# Substitutions in a minibinder against a PaaI family thioesterase

The target is a PaaI family thioesterase from Bacteroidota.

Target sequence: MQWLDPVLVKATEGQLTFAYTIRPEMTNPIGTLHGGVTAAIIDDAIGATMFSLGEPHFYTTLNNVIDYFAPAWPGQEVLAITSLIKRGRQIVHAQCEIRERNENKLLARGISNLMRTDRKKEINT

Starting binder sequence: DFFIEEFAKYPKVLFQGNGENYLSKLKAAKKELEDEIKKVEKKIKKSTGKELESYEAMKAFLEIFLKKVNKKIKEYYANN

Co-folded model of the target and the binder:
Amino acid sequence: MQWLDPVLVKATEGQLTFAYTIRPEMTNPIGTLHGGVTAAIIDDAIGATMFSLGEPHFYTTLNNVIDYFAPAWPGQEVLAITSLIKRGRQIVHAQCEIRERNENKLLARGISNLMRTDRKKEINT
Amino acid sequence: DFFIEEFAKYPKVLFQGNGENYLSKLKAAKKELEDEIKKVEKKIKKSTGKELESYEAMKAFLEIFLKKVNKKIKEYYANN
Repeated sequence: MQWLDPVLVKATEGQLTFAYTIRPEMTNPIGTLHGGVTAAIIDDAIGATMFSLGEPHFYTTLNNVIDYFAPAWPGQEVLAITSLIKRGRQIVHAQCEIRERNENKLLARGISNLMRTDRKKEINT
Repeated sequence: DFFIEEFAKYPKVLFQGNGENYLSKLKAAKKELEDEIKKVEKKIKKSTGKELESYEAMKAFLEIFLKKVNKKIKEYYANN
């Protein structure tokens, strides 16, 4: 998602790390990173990680369960660090941690199950 | 702008496995990936700090796919 302005900072197969700068428009009324924006970051990062697997099929998110542990503030940089916990034939179980970059503090953690669909990615250049 | 989805075309080549044009599609994908890696390598030489980190990550991502394509080409020749 372009609005999030993700920056890829590390890539290995099945694990991507994206950096995001927290902007004032990403905040809730209390002035911290909106939980909905955190959820969008997690979903977008996991989706990107699915592309890194090199599979032709689209995956659909069955759930996304998020625990929030600490606030983030405008001007901070956060990392979305994905990993695939289990890669089954039909179901992928994925994790994404959100960490504050300078102190590596865990801010949130998402767990998602994704189901392979019969639809395949377009091959356009 | 780096959109990881722009590289989604390579998965289909990797998994469609036997068509008349399979080897030529694999070789075309290899060439495209090598060309993209060369472009990123030029950026790496001119970059520092966070830009360098991002370009190195982009290269690492492209190398994941290049390794997969090379493996499929090797398998093709071993089986044919």

All structures and outcomes here are computed predictions rather than measurements, and real binding may differ.

## Mutant 1

With p.Ser54Met + p.Met58Ile + p.Lys68Leu, computed binding is essentially unchanged, and the starting design is kept. All three positions lie in binder helix 3. Met54 trades serine's hydrogen bond to the backbone of target Leu8 for packing against target Val7, while residue 58 still only grazes target Leu8. Leu68 gives up a salt bridge to target Glu13, suggesting that this charge pair is dispensable or its loss is offset.

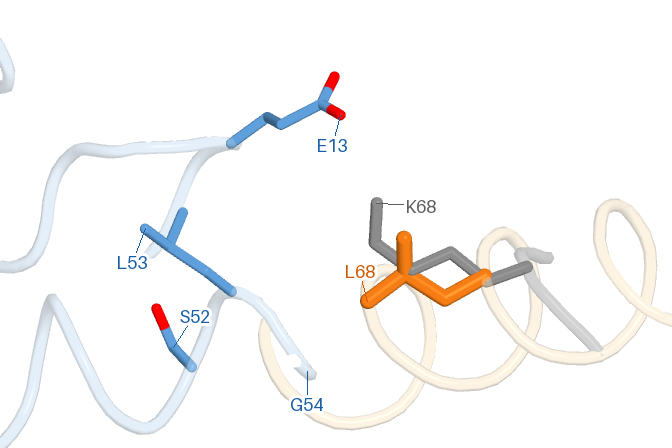
Close-up of p.Lys68Leu, with the old side chain gray, the new one orange, and target Glu13, Ser52, Leu53 and Gly54 blue. Each close-up shows one of several predicted models, with close polar atoms joined by dashes; the discussion ignores those that don't recur across predictions.

## Mutant 2

The mutant p.Glu5Met + p.Glu53Tyr + p.Met58Ile ranks far worse than the starting design. In binder helix 3, Glu53 rests against target Val9 and forms a salt bridge with target Arg101; tyrosine loses the bridge and only brushes the valine. Binder positions 5 and 58 make little or no contact either way, so position 53 is the likeliest cause.

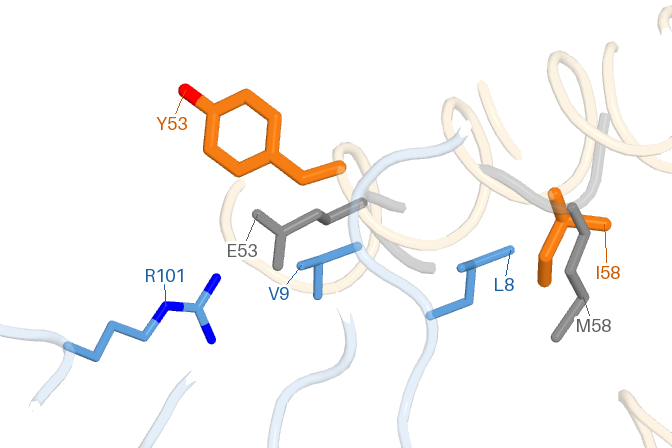
Substitutions p.Glu53Tyr + p.Met58Ile beside target Leu8, Val9 and Arg101.

## Mutant 3

Computed binding goes up with p.Asp1Ser + p.Ile4Glu + p.Phe15Asn, which becomes the best design so far. In binder helix 1, Phe15 lies across the target loop from Gly54 to Pro56. Asn15 keeps the proline contact and hydrogen-bonds to the glycine backbone, so a small amide may suit this loop better than a ring. Binder Ser1 reaches target Met1, and Glu4 retains target Phe51 but loses Ala48. Binder Phe3 and Phe7 gain contacts with target Leu8 and Phe51, respectively. No single substitution can be credited.

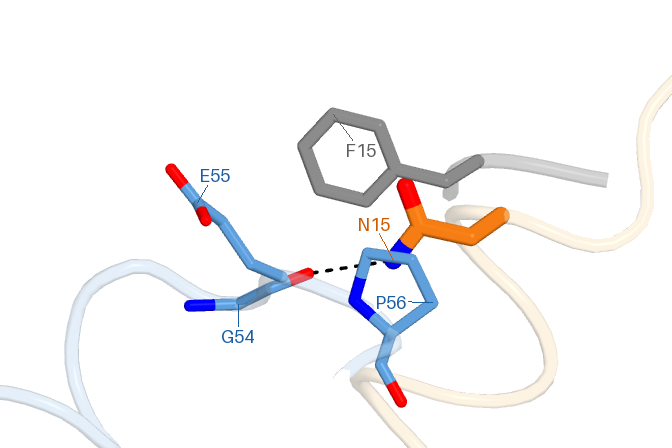
Substitution p.Phe15Asn beside target Gly54, Glu55 and Pro56.

## Mutant 4

The combination p.Ser1Ala + p.Phe3Leu + p.Pro11Ile ranks about level with the best design so far and is not retained. In binder helix 1, Leu3 keeps target Phe18 but loses Leu8, while Ile11 adds target Lys121 to proline's contacts. Binder Ala1 loosens from target Met1, and binder Phe61 loses target Phe51. Gains and losses may cancel.

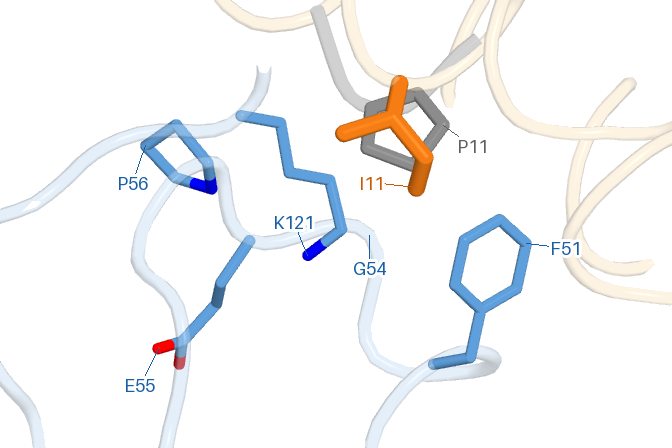
Substitution p.Pro11Ile near target Phe51, Gly54 and Lys121.

## Mutant 5

By the score, p.Ser1Glu + p.Phe2Tyr + p.Ile64Val is far inferior. At the binder's N-terminus, residues 1 and 2 exchange packing against target Met1 and Pro6 for glancing contacts. In helix 3, the shorter Val64 still meets target Thr12 and Glu13, but binder Ser54 loses its hydrogen bond to target Leu8. These modest changes do not clearly explain so large a drop.

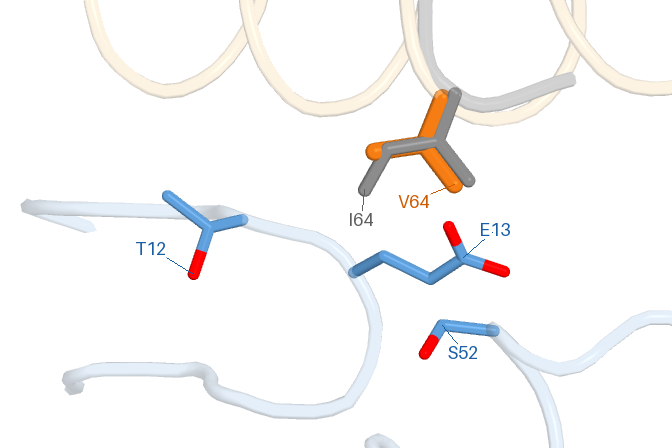
Substitution p.Ile64Val with target Thr12, Glu13 and Ser52.

## Mutant 6

Computed binding goes down sharply with p.Glu4Val + p.Leu14Asn + p.Ile64Lys. The binder cannot be placed reliably, so its new contacts are unknown. Beforehand, binder Glu4 touches target Phe51, Leu14 skims target Gly54, and Ile64 sits against target Thr12 and Glu13. A long, charged lysine may fit poorly in that last site, although its effect is not isolated.

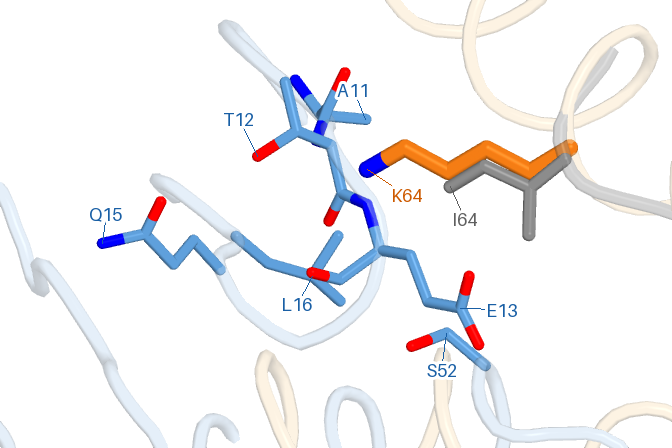
Substitution p.Ile64Lys, laid onto the earlier design's pose, near target Ala11, Thr12 and Glu13.

## Mutant 7

The mutant p.Phe2Ile + p.Pro11Tyr + p.Glu53Gln ranks worse. Binder Tyr11 adds a hydrogen bond to the backbone of target Glu55, and residue 2 shifts from target Pro6 to Gln2. Binder Gln53 reduces the salt bridge with target Arg101 to a hydrogen bond, while binder Lys50 approaches that like-charged arginine. The poorer charge pairing may outweigh the added contact.

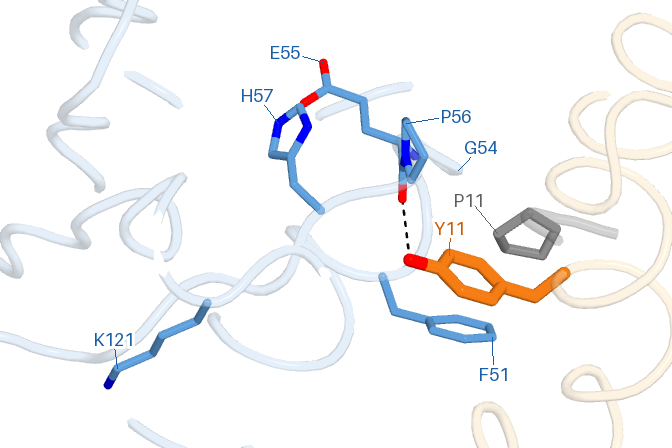
Substitution p.Pro11Tyr beside target Phe51, Gly54 and Glu55.

## Mutant 8

The set p.Lys9Tyr + p.Ala57Gly + p.Leu62His is superior by the score and is carried forward. In binder helix 1, Lys9 has no lasting contact, whereas Tyr9 packs against target Ile123, plausibly a useful hydrophobic pairing. In helix 3, Gly57 surrenders alanine's packing along target Leu8 to Lys10, and residue 62 stays off the interface. Binder Lys68 gains packing with target Glu13 and Gly54, while binder Ser54 loses its hydrogen bond. The individual contributions remain unresolved.

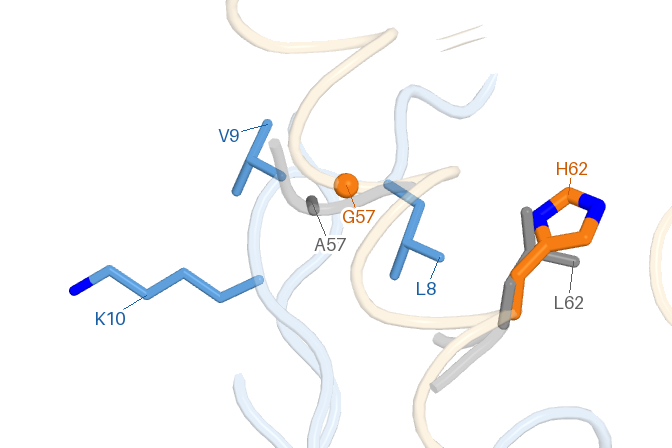
Substitutions p.Ala57Gly + p.Leu62His with target Leu8, Val9 and Lys10.

## Mutant 9

With p.Phe3Ala + p.Lys12Arg + p.Glu53Arg, computed binding goes down. Binder Ala3 lacks the ring that covers target Leu8 and Phe18, although binder Phe2 moves in. Arg12 loses target Lys121 and a hydrogen bond to the backbone of target Glu122, and binder Tyr9 leaves target Ile123. Arg53 takes over binder Lys50's salt bridge with target Glu77 but sits near the positive target Arg101. Lost packing and repulsion may both contribute.

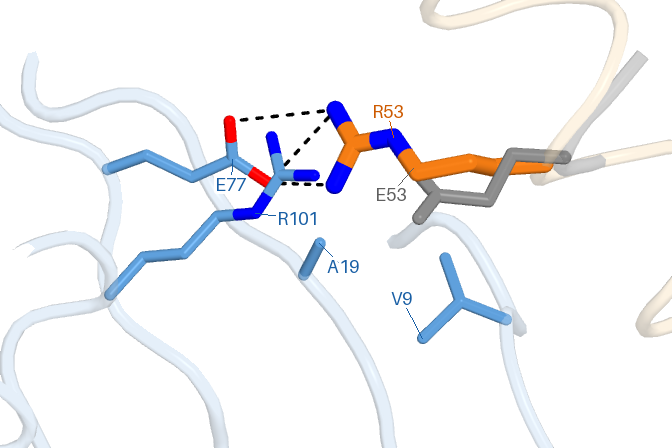
Substitution p.Glu53Arg among target Val9, Glu77 and Arg101.

## Mutant 10

The combination p.Lys12Met + p.Glu53Leu + p.Ala60Val ranks far worse. No dependable binding arrangement emerges. Binder Leu53 cannot reproduce the salt bridge to target Arg101, and the branched Val60 might crowd target Ala11, where alanine fits. Met12 replaces a lysine lying along target Lys121 to Ile123. Any of these could be responsible.

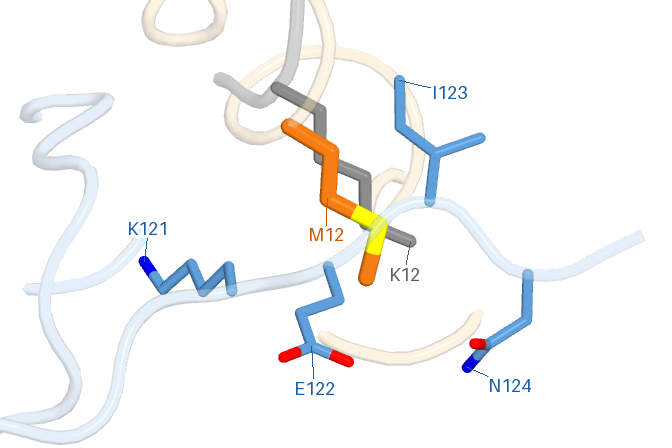
Substitution p.Lys12Met beside target Lys121, Glu122 and Ile123.

## Mutant 11

Computed binding holds about steady with p.Ser54Ala + p.Lys68Met, and neither substitution is kept. Binder residue 54 only skims target Val7 and Leu8 in either form. Met68 preserves packing against target Glu13, Leu53 and Gly54 without lysine's salt bridge or hydrogen bond, suggesting that those polar interactions add little.

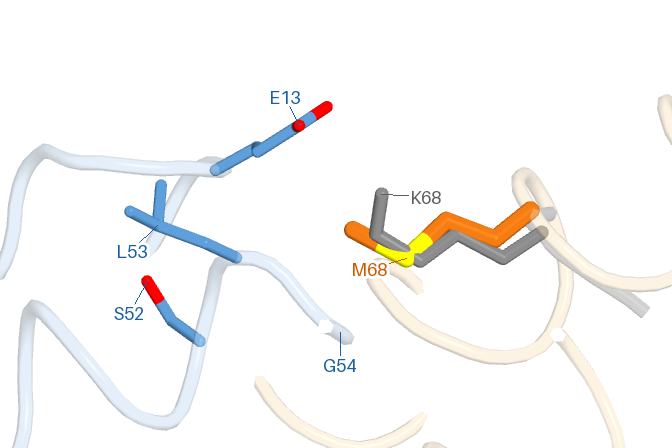
Substitution p.Lys68Met near target Glu13, Leu53 and Gly54.

## Mutant 12

The mutant p.Glu4Phe + p.Phe7Met + p.Phe65Ser is far inferior by the score. All three original binder residues, drawn from helices 1 and 3, converge on target Phe51. The mutant docks differently: Phe4 meets target Asp44 and Ala48, Met7 has no stable partner, and Ser65 hydrogen-bonds to target Asn113. The cluster around target Phe51 therefore appears to anchor the original orientation.

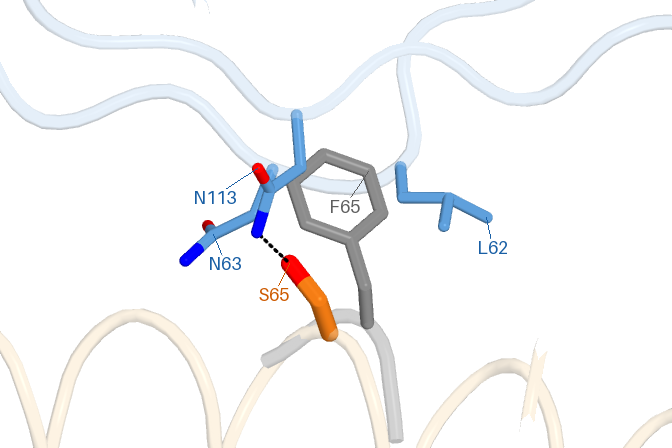
Substitution p.Phe65Ser, with the old binder laid onto the new pose, near target Leu62, Asn63 and Asn113.

## Mutant 13

The pair p.Ala8Met + p.Lys12Val ranks better and becomes the best design so far. In binder helix 1, Ala8 scarcely reaches target Phe51, whereas the longer, flexible Met8 contacts target Phe51, Phe58 and Lys121. Val12 keeps the packing along target Lys121 to Ile123 without lysine's hydrogen bond, and binder Phe3 gains target Ala48. Fuller hydrophobic packing is a plausible explanation, though neither substitution is tested alone.

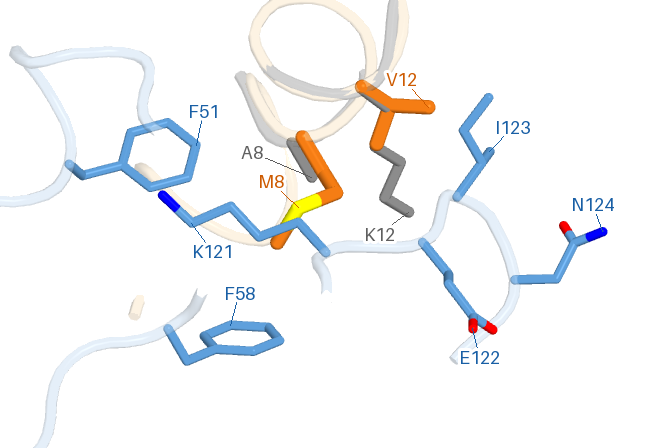
Substitutions p.Ala8Met + p.Lys12Val with target Phe51, Phe58 and Lys121 to Asn124.

## Mutant 14

Computed binding goes down steeply with p.Met8Tyr + p.Lys50His + p.Phe65His. The binder's placement becomes uncertain. Its Met8 and Phe65 previously flank target Phe51, so a rigid tyrosine and a more polar histidine may disrupt that cluster. Binder Lys50 makes only marginal contacts by this stage and seems a less likely cause.

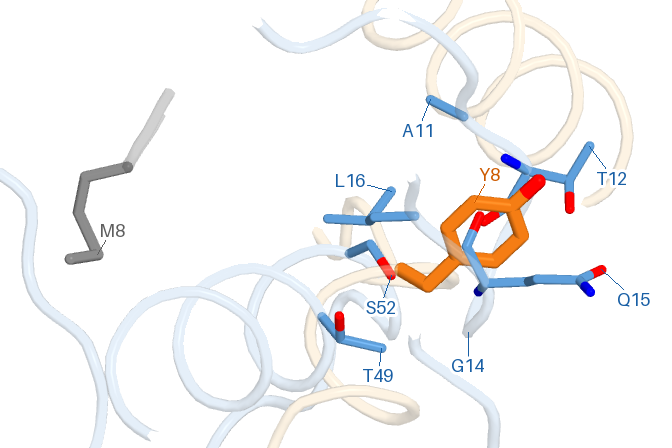
Substitution p.Met8Tyr, laid onto the earlier design's pose, with target Ala11, Leu16 and Ser52.

## Mutant 15

The set p.Glu53Tyr + p.Phe61Tyr + p.Phe65Trp ranks far worse. These helix 3 substitutions yield no trustworthy pose. Binder Phe61 occupies a largely nonpolar site among target Leu8, Ala11, Leu16 and Ser52, where burying a hydroxyl could be costly. Trp65 may be too bulky beside target Phe51, and Tyr53 again removes the charged partner of target Arg101.

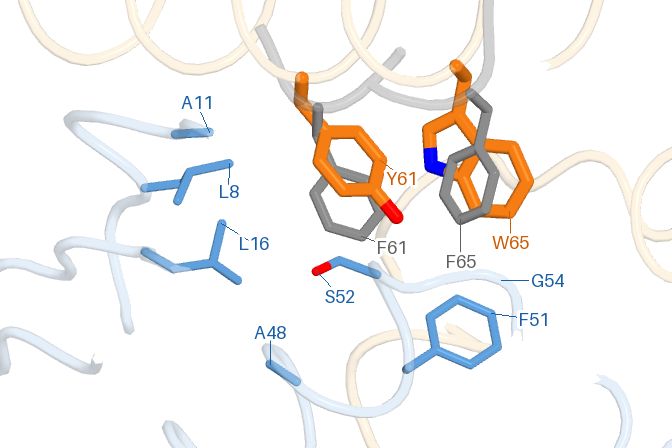
Substitutions p.Phe61Tyr + p.Phe65Trp with target Leu8, Leu16, Phe51 and Ser52.

## Mutant 16

By the score, p.Phe2Tyr + p.Glu4Asp + p.Pro11Asp is far inferior. Binder Asp11 gains a salt bridge with target Lys121, but both new aspartates lose target Phe51. Binder Tyr2, at a previously unengaged position, hydrogen-bonds to the backbone of target Leu8 and replaces binder Phe3 against target Leu8 and Phe18. The new polar bonds apparently fail to repay the disturbed hydrophobic packing.

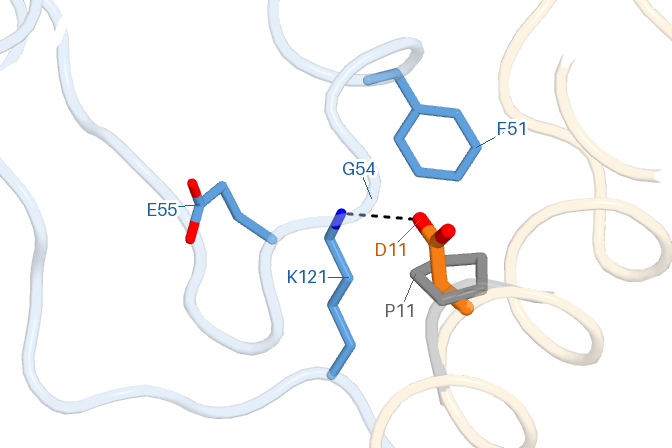
Substitution p.Pro11Asp beside target Phe51, Gly54 and Lys121.

## Mutant 17

The pair p.Val40Leu + p.Lys68Met ranks about the same and is not adopted. Binder residue 40, in helix 2, stays away from the interface. Met68 packs against target Glu13, Leu53 and Gly54, shedding lysine's polar bonds but also a nearby like charge, target Arg87. Again, a charge here seems optional.

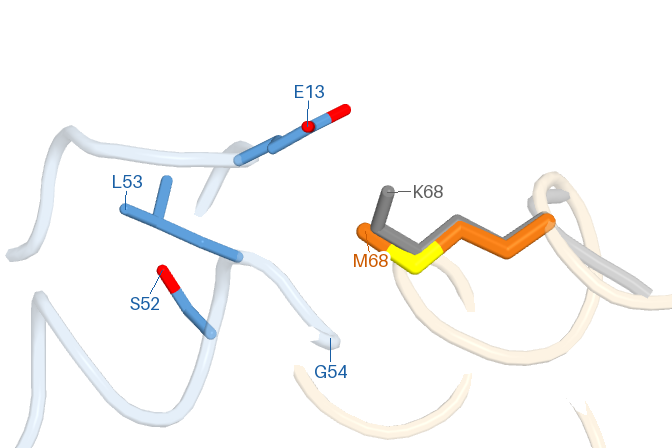
Substitution p.Lys68Met with target Glu13, Ser52, Leu53 and Gly54.

## Mutant 18

With p.Phe3Arg + p.Glu53Phe + p.Phe65Leu, computed binding goes down greatly. The complex cannot be modelled with confidence. Binder Arg3 introduces charge where phenylalanine contacts the nonpolar target Leu8, Phe18, Ala48 and Phe51. Phe53 cannot form a salt bridge with target Arg101, and Leu65 removes a ring beside target Phe51. Each is a plausible liability.

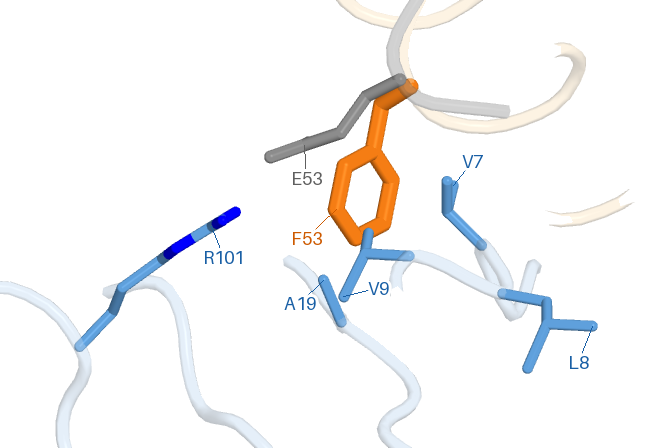
Substitution p.Glu53Phe, laid onto the earlier design's pose, near target Val9, Ala19 and Arg101.

## Final design and what the predictions favor

Mutant 13 is the best overall, ranking far better than the start, with a confidently predicted interface. It carries p.Asp1Ser + p.Ile4Glu + p.Ala8Met + p.Lys9Tyr + p.Lys12Val + p.Phe15Asn + p.Ala57Gly + p.Leu62His.

Final binder sequence: SFFEEEFMYYPVVLNQGNGENYLSKLKAAKKELEDEIKKVEKKIKKSTGKELESYEGMKAFHEIFLKKVNKKIKEYYANN

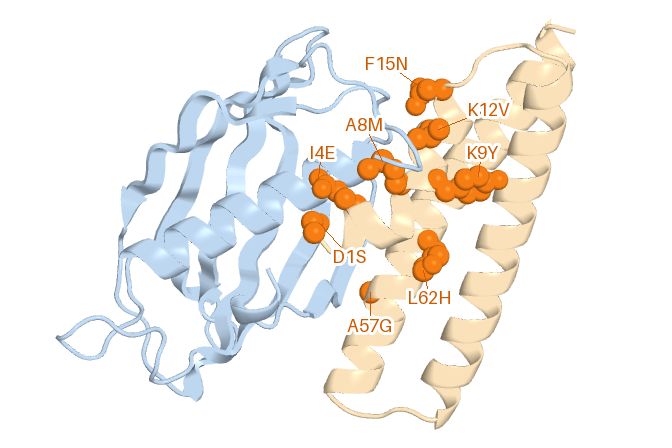
The final complex, with the target pale blue, the binder pale orange, and side chains that differ from the start as orange spheres.

Because every mutant combines substitutions, preferences at single positions are inferred. The predictions chiefly favor enclosing target Phe51 with binder Phe3, Phe7, Met8, Pro11 and Phe65, together with the long side chain of Glu4. Binder Phe61 and Ile64 extend this packing toward target Leu8, Ala11 and Thr12. Along the target's loops, the predictions favor Tyr9 and Val12 against target Ile123, and an amide at binder position 15 for the backbone of target Gly54.

Among the charges, binder Glu53 opposite target Arg101 appears worth keeping, since every mutant replacing it ranks worse. Binder position 68 accepts leucine or methionine, and nonpolar Leu3 and Ile11 are tolerated together. The predictions argue against replacing binder Phe61, Ile64 or Phe65, placing a tiny or charged residue at position 3, or trading packing around target Phe51 for extra polar bonds.